Client: A phenylalanine on one of the target's strands sits amid the residues this nanobody covers. The target is a GreA/GreB family elongation factor from Comamonadaceae: MASLSYAERTLTQLDVARLSRRLPNDKSSPLVDWLDEATVVEATQVPDDLITMNSLFMVEDLQSGETKNIKICYPESADPAHGNISVLSPVGASFLGRRVGETVVWRSPQGKEHSALVKQVLFQPEACGDYAL

The starting nanobody, numbered sequentially along its chain, is: EVQLVESGGGVVQPGGSLRLSCAASGSTSGISVMAWYRQAPGKQRELVALIADDGMIESADSVKGRFTISRVNAKDTVYLQMNSLRPEDTALYYCYMSLVRGGRIYRYWGQGTLVTVSS

Backbone model:
């Protein structure tokens, strides 16, 4: 939880604008802790190892060693059973704006601590010239 | 090096169907995502649908329920079944592949296949 505000996050201007419109007013979302402090770049300047909105990336669970694919999405598209994780969730807020090689730690709603290594970005809209996704 | 070759484009009336295919050849071993993009005249290129190695699929809202992406991993071939076509689906459709190999990501584009929907 607290480590989210320590992370150096990079976001596109479009993602900041869209996220700002979707944040809950109660300021309980983990995104509120760091969104205003993120480094903002133009979509054309995004490094290709950065997790942006709608990116698909592979992580390694540091407890089990297993890998899995995650896509960070807006809440209306969330489907956690298939790896589509809402950006407003603890998991989604922990990965957004991070890069390959970073270790990400988050706490589940049940209070358990989880950690994973960002292994690779498999699909990033901006790398494909898709700035409207 | 990977080469992507699209086929299946053509002219069709509104309400019709087409099936696009894209075959990847060359050094295709690795973890990959395959996708279809389209670009209409005067518009930005947009994602139509994607499919990952693990079967994860996403489609643009504008085509959900009408277009279906599928993939044959053993043949490195991706398909786009396009039903209930509309004039606004008229575009050049591109096959795309990202490939992760040796810790690096490589990105490939096809030449495109034209789909025209007109009455």
């Amino acid at each position: 939880m607290a480590s989210l505000s320590y992370a150096e996050r990079t976001l596109t201007q479009l993602d900041v604008a869209r996220l700002s419109r979707r944040l809950p007013n109660d300021k309980s979302s983990p995104l509120v802790d760091w969104l205003d402090e993120a480094t903002v770049v133009e979509a054309t300047q995004v490094p290709d190892d950065l997790i942006t909105m709608n990116s698909l990336f592979m992580v390694e669970d540091l407890q089990s060693g297993e890998t899995k694919n995650i896509k960070i999405c807006y809440p209306e598209s969330a489907d956690p059973a298939h790896g589509n994780i809402s950006v407003l969730s603890p998991v989604g807020a922990s990965f957004l704006g991070r890069r390959v090689g970073e270790t990400v730690v988050w706490r589940s709603p049940q209070g358990k601590e989880h950690s994973a290594l960002v292994k690779q970005v498999l699909f990033q809209p901006e790398a494909c010239g898709d700035y409207a996704l | 090096e990977v080469q992507l070759v699209e086929s299946g484009g053509g002219v069709v009336q509104p309400g019709g169907s087409l099936r696009l295919s894209c075959a990847a050849s060359g050094s295709t071993s690795g973890i990959s995502v395959m996708a279809w993009y389209r670009q209409a005249p005067g518009k930005q290129r947009e994602l139509v649908a994607l499919i990952a190695d693990d079967g994860m699929i996403e489609s643009a809202d504008s085509v959900k329920g009408r277009f279906t992406i599928s993939r044959v991993n053993a043949k490195d071939t991706v398909y786009l079944q396009m039903n209930s076509l509309r004039p606004e689906d008229t575009a050049l459709y591109y096959c795309y592949m990202s490939l992760v190999r040796g810790g690096r990501i490589y990105r490939y584009w096809g030449q495109g296949t034209l789909v025209t929907v007109s009455s």

Consultant: That is target F123, surrounded by binder V33, Y37, L47, L50 and Y96. All structures and effects here come from computational prediction, and real binding may differ. Each trial is compared with the working design, the best so far.

Client: Any binding benefit from A52L, in the binder's CDR2?

Consultant: None. It's a large predicted liability. Alanine just grazes target L56, and with leucine the complex cannot be reliably modelled. There may be little room here.

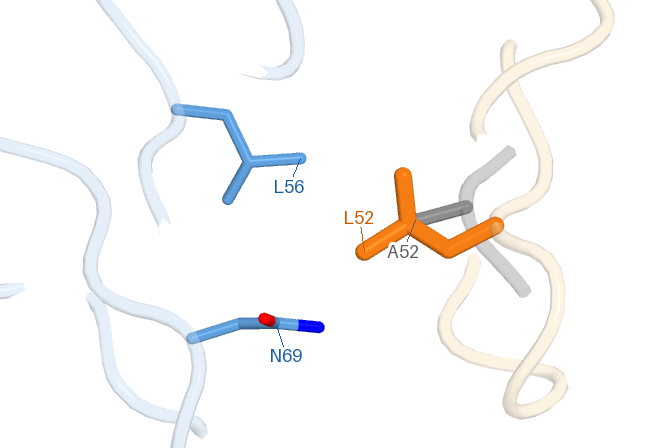
A52L beside target L56 and N69, with the old side chain gray, the new one orange and target residues blue. Throughout, dashed lines are the polar contacts of just the one model drawn; a bond that most other predictions lack is treated as absent in the text.

Client: Could A52Y with M56W strengthen binding?

Consultant: No, the pair likely reduces it sharply. Binder M56 rests against target L56, K71 and G83. Two large aromatics may crowd that patch, but no dependable structure emerges to separate their effects.

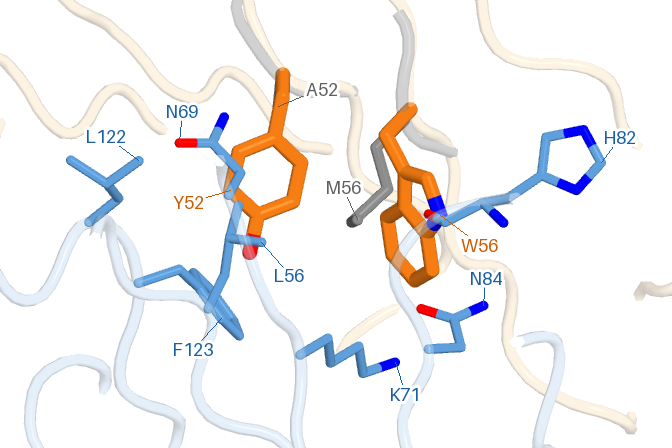
A52Y and M56W, laid onto the earlier pose, near target L56, N69, K71 and F123.

Client: Is G103S, in CDR3, a gain, a loss or neutral?

Consultant: A predicted loss. The glycine only brushes target Q120, and the variant's placement is uncertain, so contacts don't explain it.

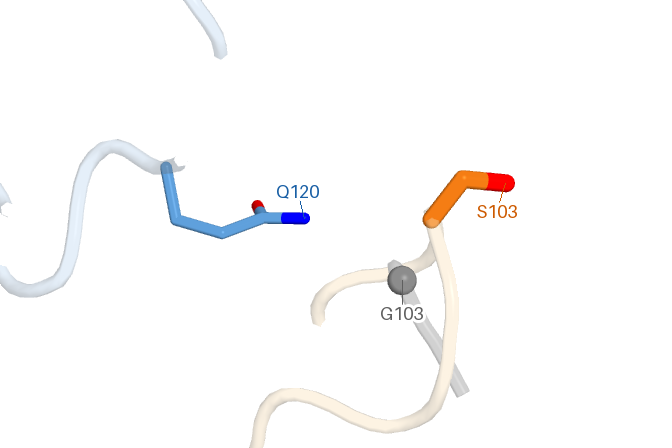
G103S near target Q120.

Client: Which way does binding move with G103N?

Consultant: Downward in the prediction, again with no settled arrangement. Since both side chains hurt, the loop may need a backbone shape that glycine adopts most easily.

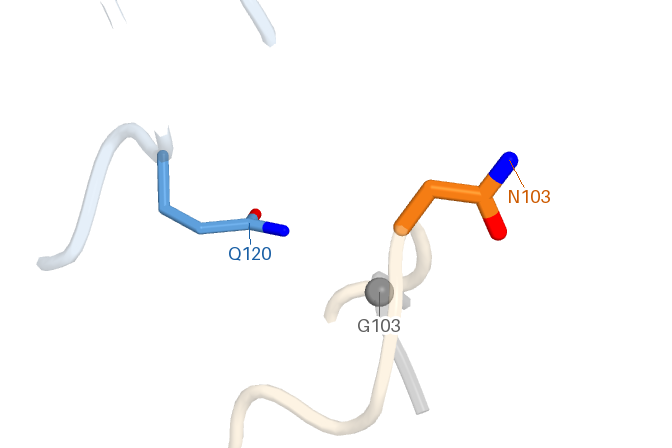
G103N near target Q120.

Client: What does M56A do to affinity?

Consultant: It is expected to lower it greatly. No reliable complex results, and alanine is presumably too short to cover target L56, K71 and G83 as methionine does.

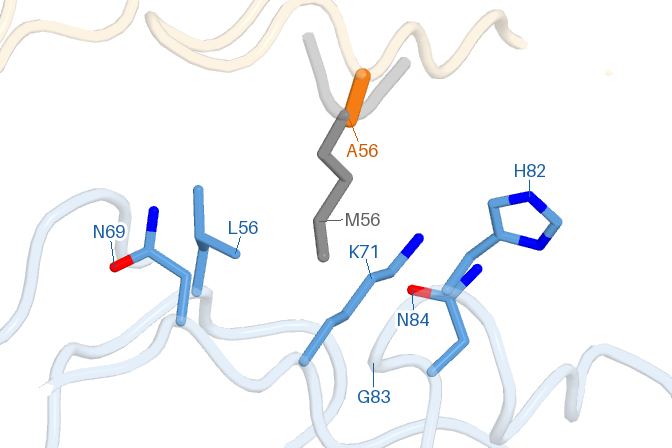
M56A facing target L56, K71 and G83.

Client: Any benefit from M56F?

Consultant: None. It's a major predicted liability, with no convincing fit. With both a small residue and a rigid ring faring badly, this patch seems to suit methionine's long, flexible chain.

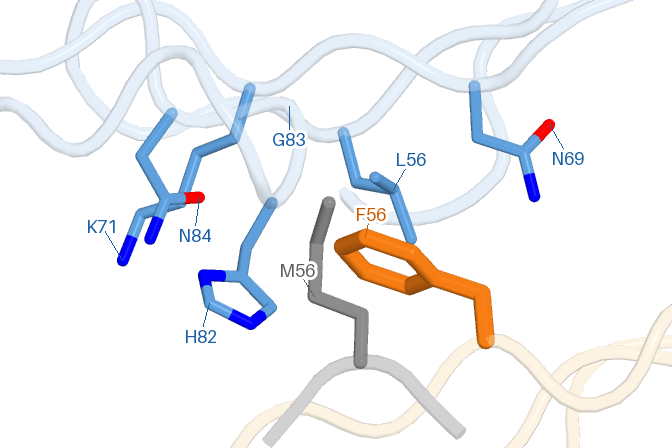
M56F facing target L56, K71 and G83.

Client: Could L50A, also in CDR2, boost binding?

Consultant: No, it likely weakens it substantially. Leucine lies against target F123. The variant cannot be placed with confidence, but shortening the side chain would plausibly uncover part of that hydrophobic ring.

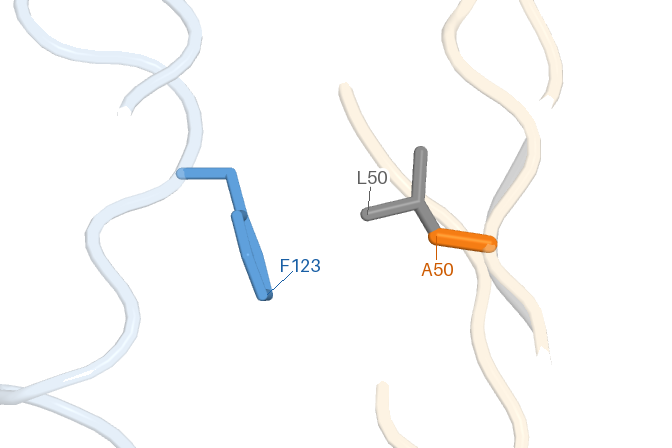
L50A, laid onto the earlier pose, beside target F123.

Client: How would you label D54T?

Consultant: A large predicted loss. The aspartate touches and hydrogen-bonds to target N69. Threonine branches close to the backbone and might disturb the CDR2 turn, though there is no trustworthy structure to check.

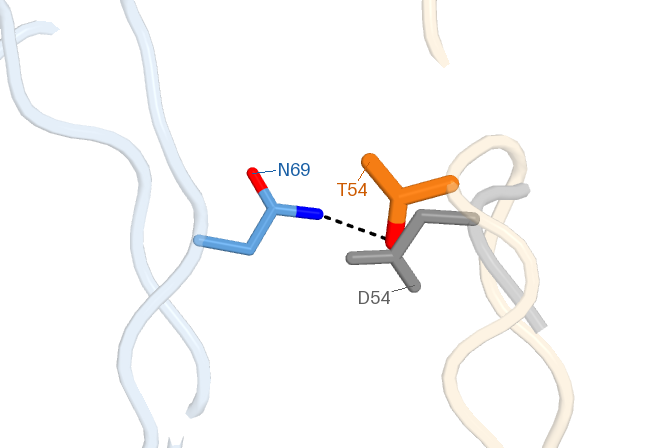
D54T beside target N69.

Client: What direction does binding take with I31M and V33T, in CDR1?

Consultant: Steeply downward, as modelled, with no clear binding position. Binder I31 contacts target M58 and L122, while V33 contacts L122 and F123. A hydroxyl may be unwelcome on this greasy surface, but either mutation could be responsible.

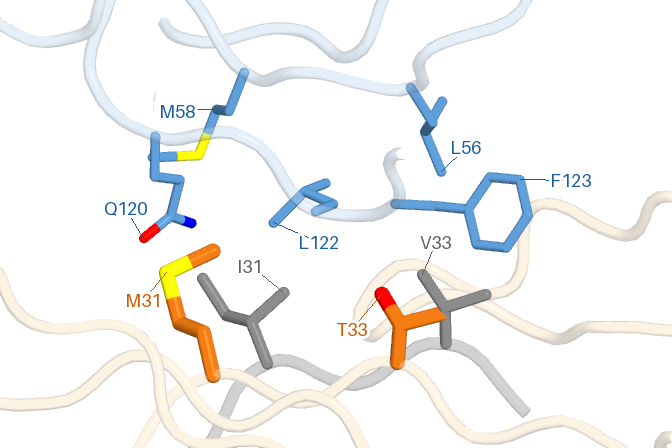
I31M and V33T near target M58, L122 and F123.

Client: What do Y96F and V100I, in CDR3, do to affinity?

Consultant: They lower predicted affinity considerably. Binder Y96 sits against target F123 and C128, and V100 against Q120. One mutation removes a hydroxyl and the other adds bulk; without a reliable complex, I can't apportion the damage.

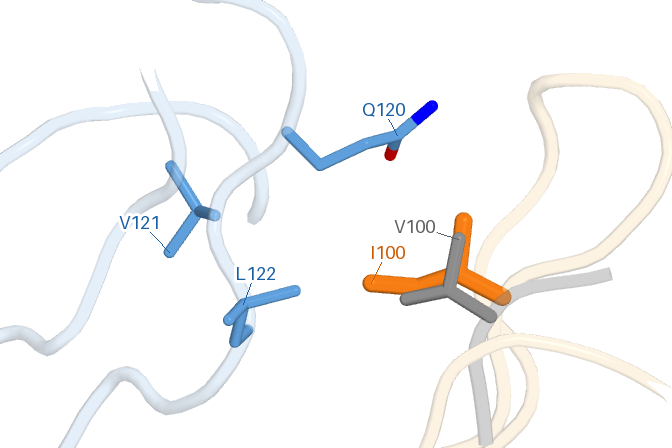
V100I near target Q120, V121 and L122.

Client: Any benefit from V100G?

Consultant: No predicted benefit, no harm. Glycine gives up most of valine's contact with target Q120, but the backbone of binder R104 gains a hydrogen bond to that glutamine, perhaps compensating. The working design is still the starting sequence.

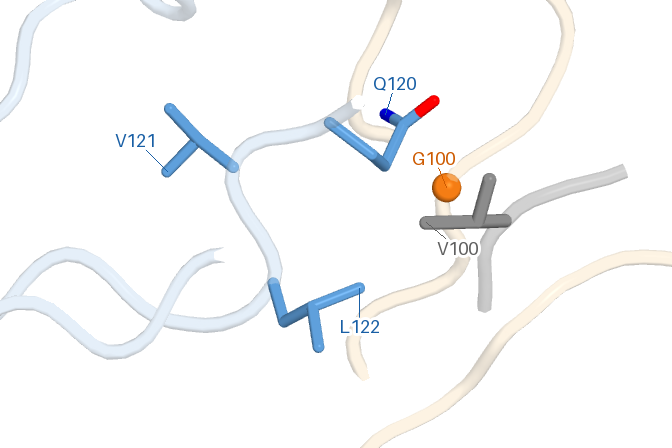
V100G near target Q120, V121 and L122.

Client: Could E58S in CDR2, with I105T in CDR3, improve binding?

Consultant: Yes, it likely does, and both enter the working design. Serine still touches target K71 but lacks glutamate's salt bridge to it and, in this model, its hydrogen bond to N84. Threonine trades isoleucine's contact with target L122 for hydrogen bonds to Q120 and the V121 backbone. Binder D53 also gains a hydrogen bond to target N69, while I31 leaves M58 and L122. The new polar contacts may help, but neither mutation can be credited alone.

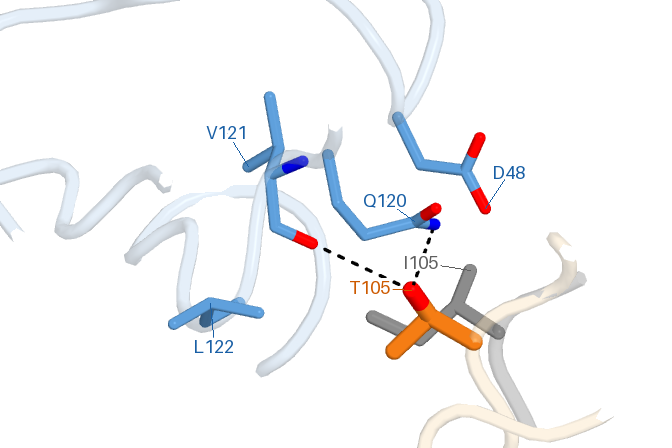
I105T near target D48, Q120, V121 and L122.

Client: Gain, loss or neutral for G55D, in CDR2?

Consultant: A large predicted gain, and it is kept. Neither residue consistently touches the target. Elsewhere, binder I31 returns to target L122, Y37 hydrogen-bonds to D130, and L47 meets L133, while hydrogen bonds from the binder's G103 backbone to Q120 and from T105 to V121 disappear. Aspartate may steady the turn and reseat the nanobody, though its own contacts offer no explanation.

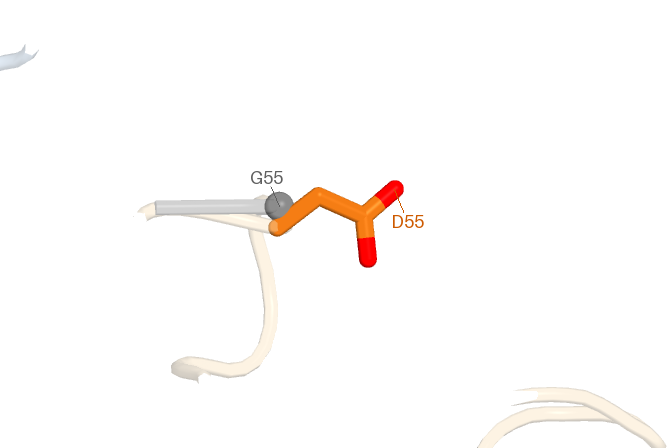
G55D, with no target residue close enough to draw.

Client: Which way does binding go with S98R and G103L, both in CDR3?

Consultant: Far downward in the prediction, with no credible complex. Binder S98 hydrogen-bonds to the backbone of target L122, a close fit that bulky arginine could spoil. Replacing G103, at the fringe near Q120, has already proved costly, so either may be to blame.

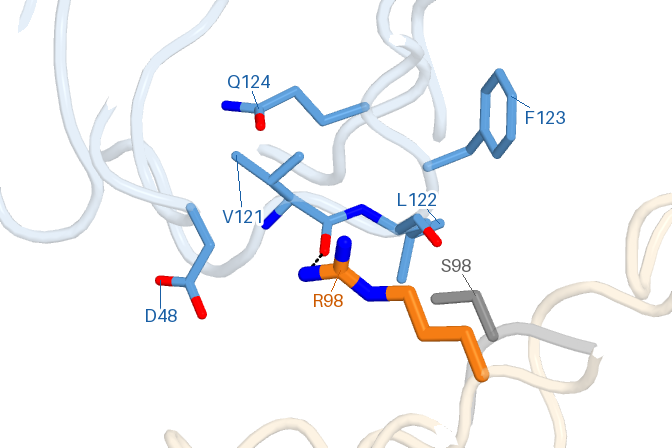
S98R near target D48, V121, L122 and F123.

Client: What do S32A in CDR1 and D53T in CDR2 do to affinity?

Consultant: They lower it, as computed. Alanine reaches target L122, where serine has no lasting contact, and binder T105 regains its bond to the V121 backbone. But threonine loses D53's hydrogen bond to target N69, binder I31 leaves L122, and A52 leaves L56. Those losses seem to outweigh the gains.

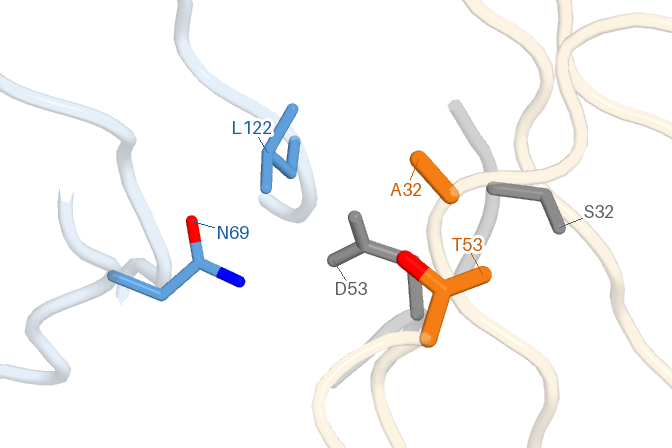
S32A and D53T near target L122 and N69.

Client: Any benefit from T105V?

Consultant: Neither benefit nor harm is predicted, so threonine stays. Valine has a similar shape without the hydroxyl, loses the hydrogen bond to target Q120, and only skims Q120 and V121. That bond therefore seems dispensable in this design.

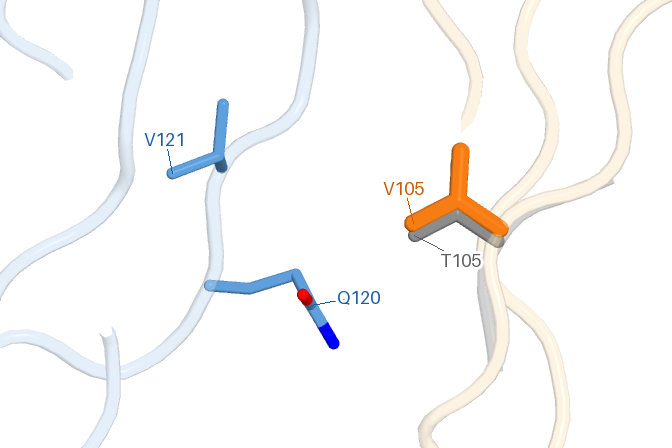
T105V near target Q120 and V121.

Client: Could D54E boost binding?

Consultant: Yes, it likely does, and it joins the working design. Glutamate gives up aspartate's contact and hydrogen bond with target N69 and merely grazes H82. Binder V33 gains contact with target L56, while A52 leaves L56, D53 loses its bond to N69, and M56 leaves I70. These contacts don't readily explain the gain. Bonding to N69 appears optional, so threonine's earlier cost, in the starting sequence, may reflect its branched shape.

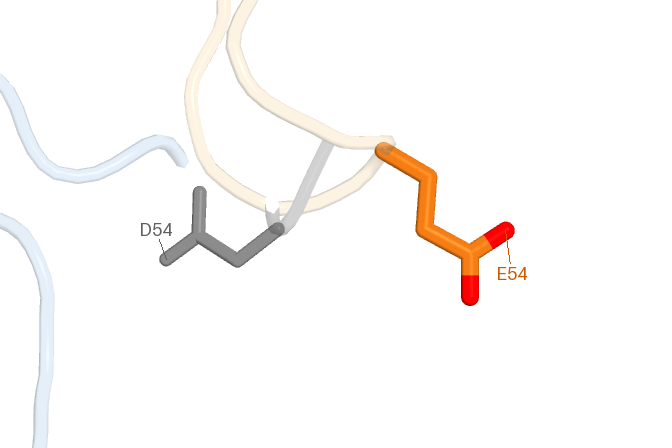
D54E, with the old binder laid onto the new pose and no target residue close enough to draw.

Client: And your label for I31E?

Consultant: Neutral in the prediction, so isoleucine stays. It lies against target M58 and L122, whereas glutamate has only glancing contact with Q120 and L122. Tolerating a charge suggests this position is at the rim, within reach of water.

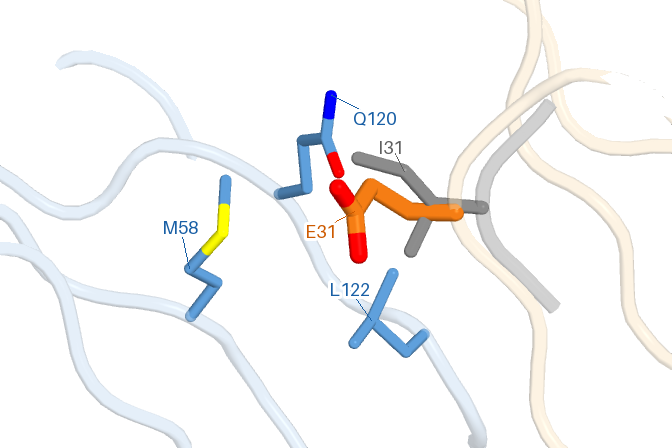
I31E near target M58, Q120 and L122.

Client: Which design comes out best overall?

Consultant: The one carrying D54E, G55D, E58S and I105T. Its interface is confidently modelled, with S58 now hydrogen-bonding to target N84, and its predicted binding is far better than the start's. Its sequence is: EVQLVESGGGVVQPGGSLRLSCAASGSTSGISVMAWYRQAPGKQRELVALIADEDMISSADSVKGRFTISRVNAKDTVYLQMNSLRPEDTALYYCYMSLVRGGRTYRYWGQGTLVTVSS

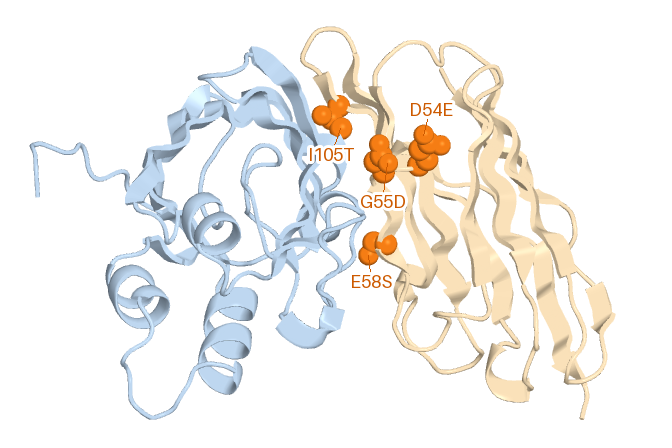
The final complex, with the target pale blue, the binder pale orange and the changed side chains as orange spheres.

Client: So what does this target want from a binder?

Consultant: The predictions favor hydrophobic cover for target L122 and F123, supplied by binder V33, L50 and Y96, and a flexible methionine at binder 56 across target L56, K71 and G83. The best design also keeps S98 bonded to the target's L122 backbone, R107 paired with D48, and framework Y37, L47 and W109 against D130, L133 and C128, though none of these is tested alone.

In CDR2, the models prefer glutamate at 54 and aspartate at 55, apparently for indirect reasons. Serine 58 and threonine 105 are favored as a pair, while binder positions 31, 100 and 105 each tolerate a different chemistry. The predictions argue against enlarging A52, shrinking L50, putting alanine or a ring at 56, placing threonine at 54, or replacing G103.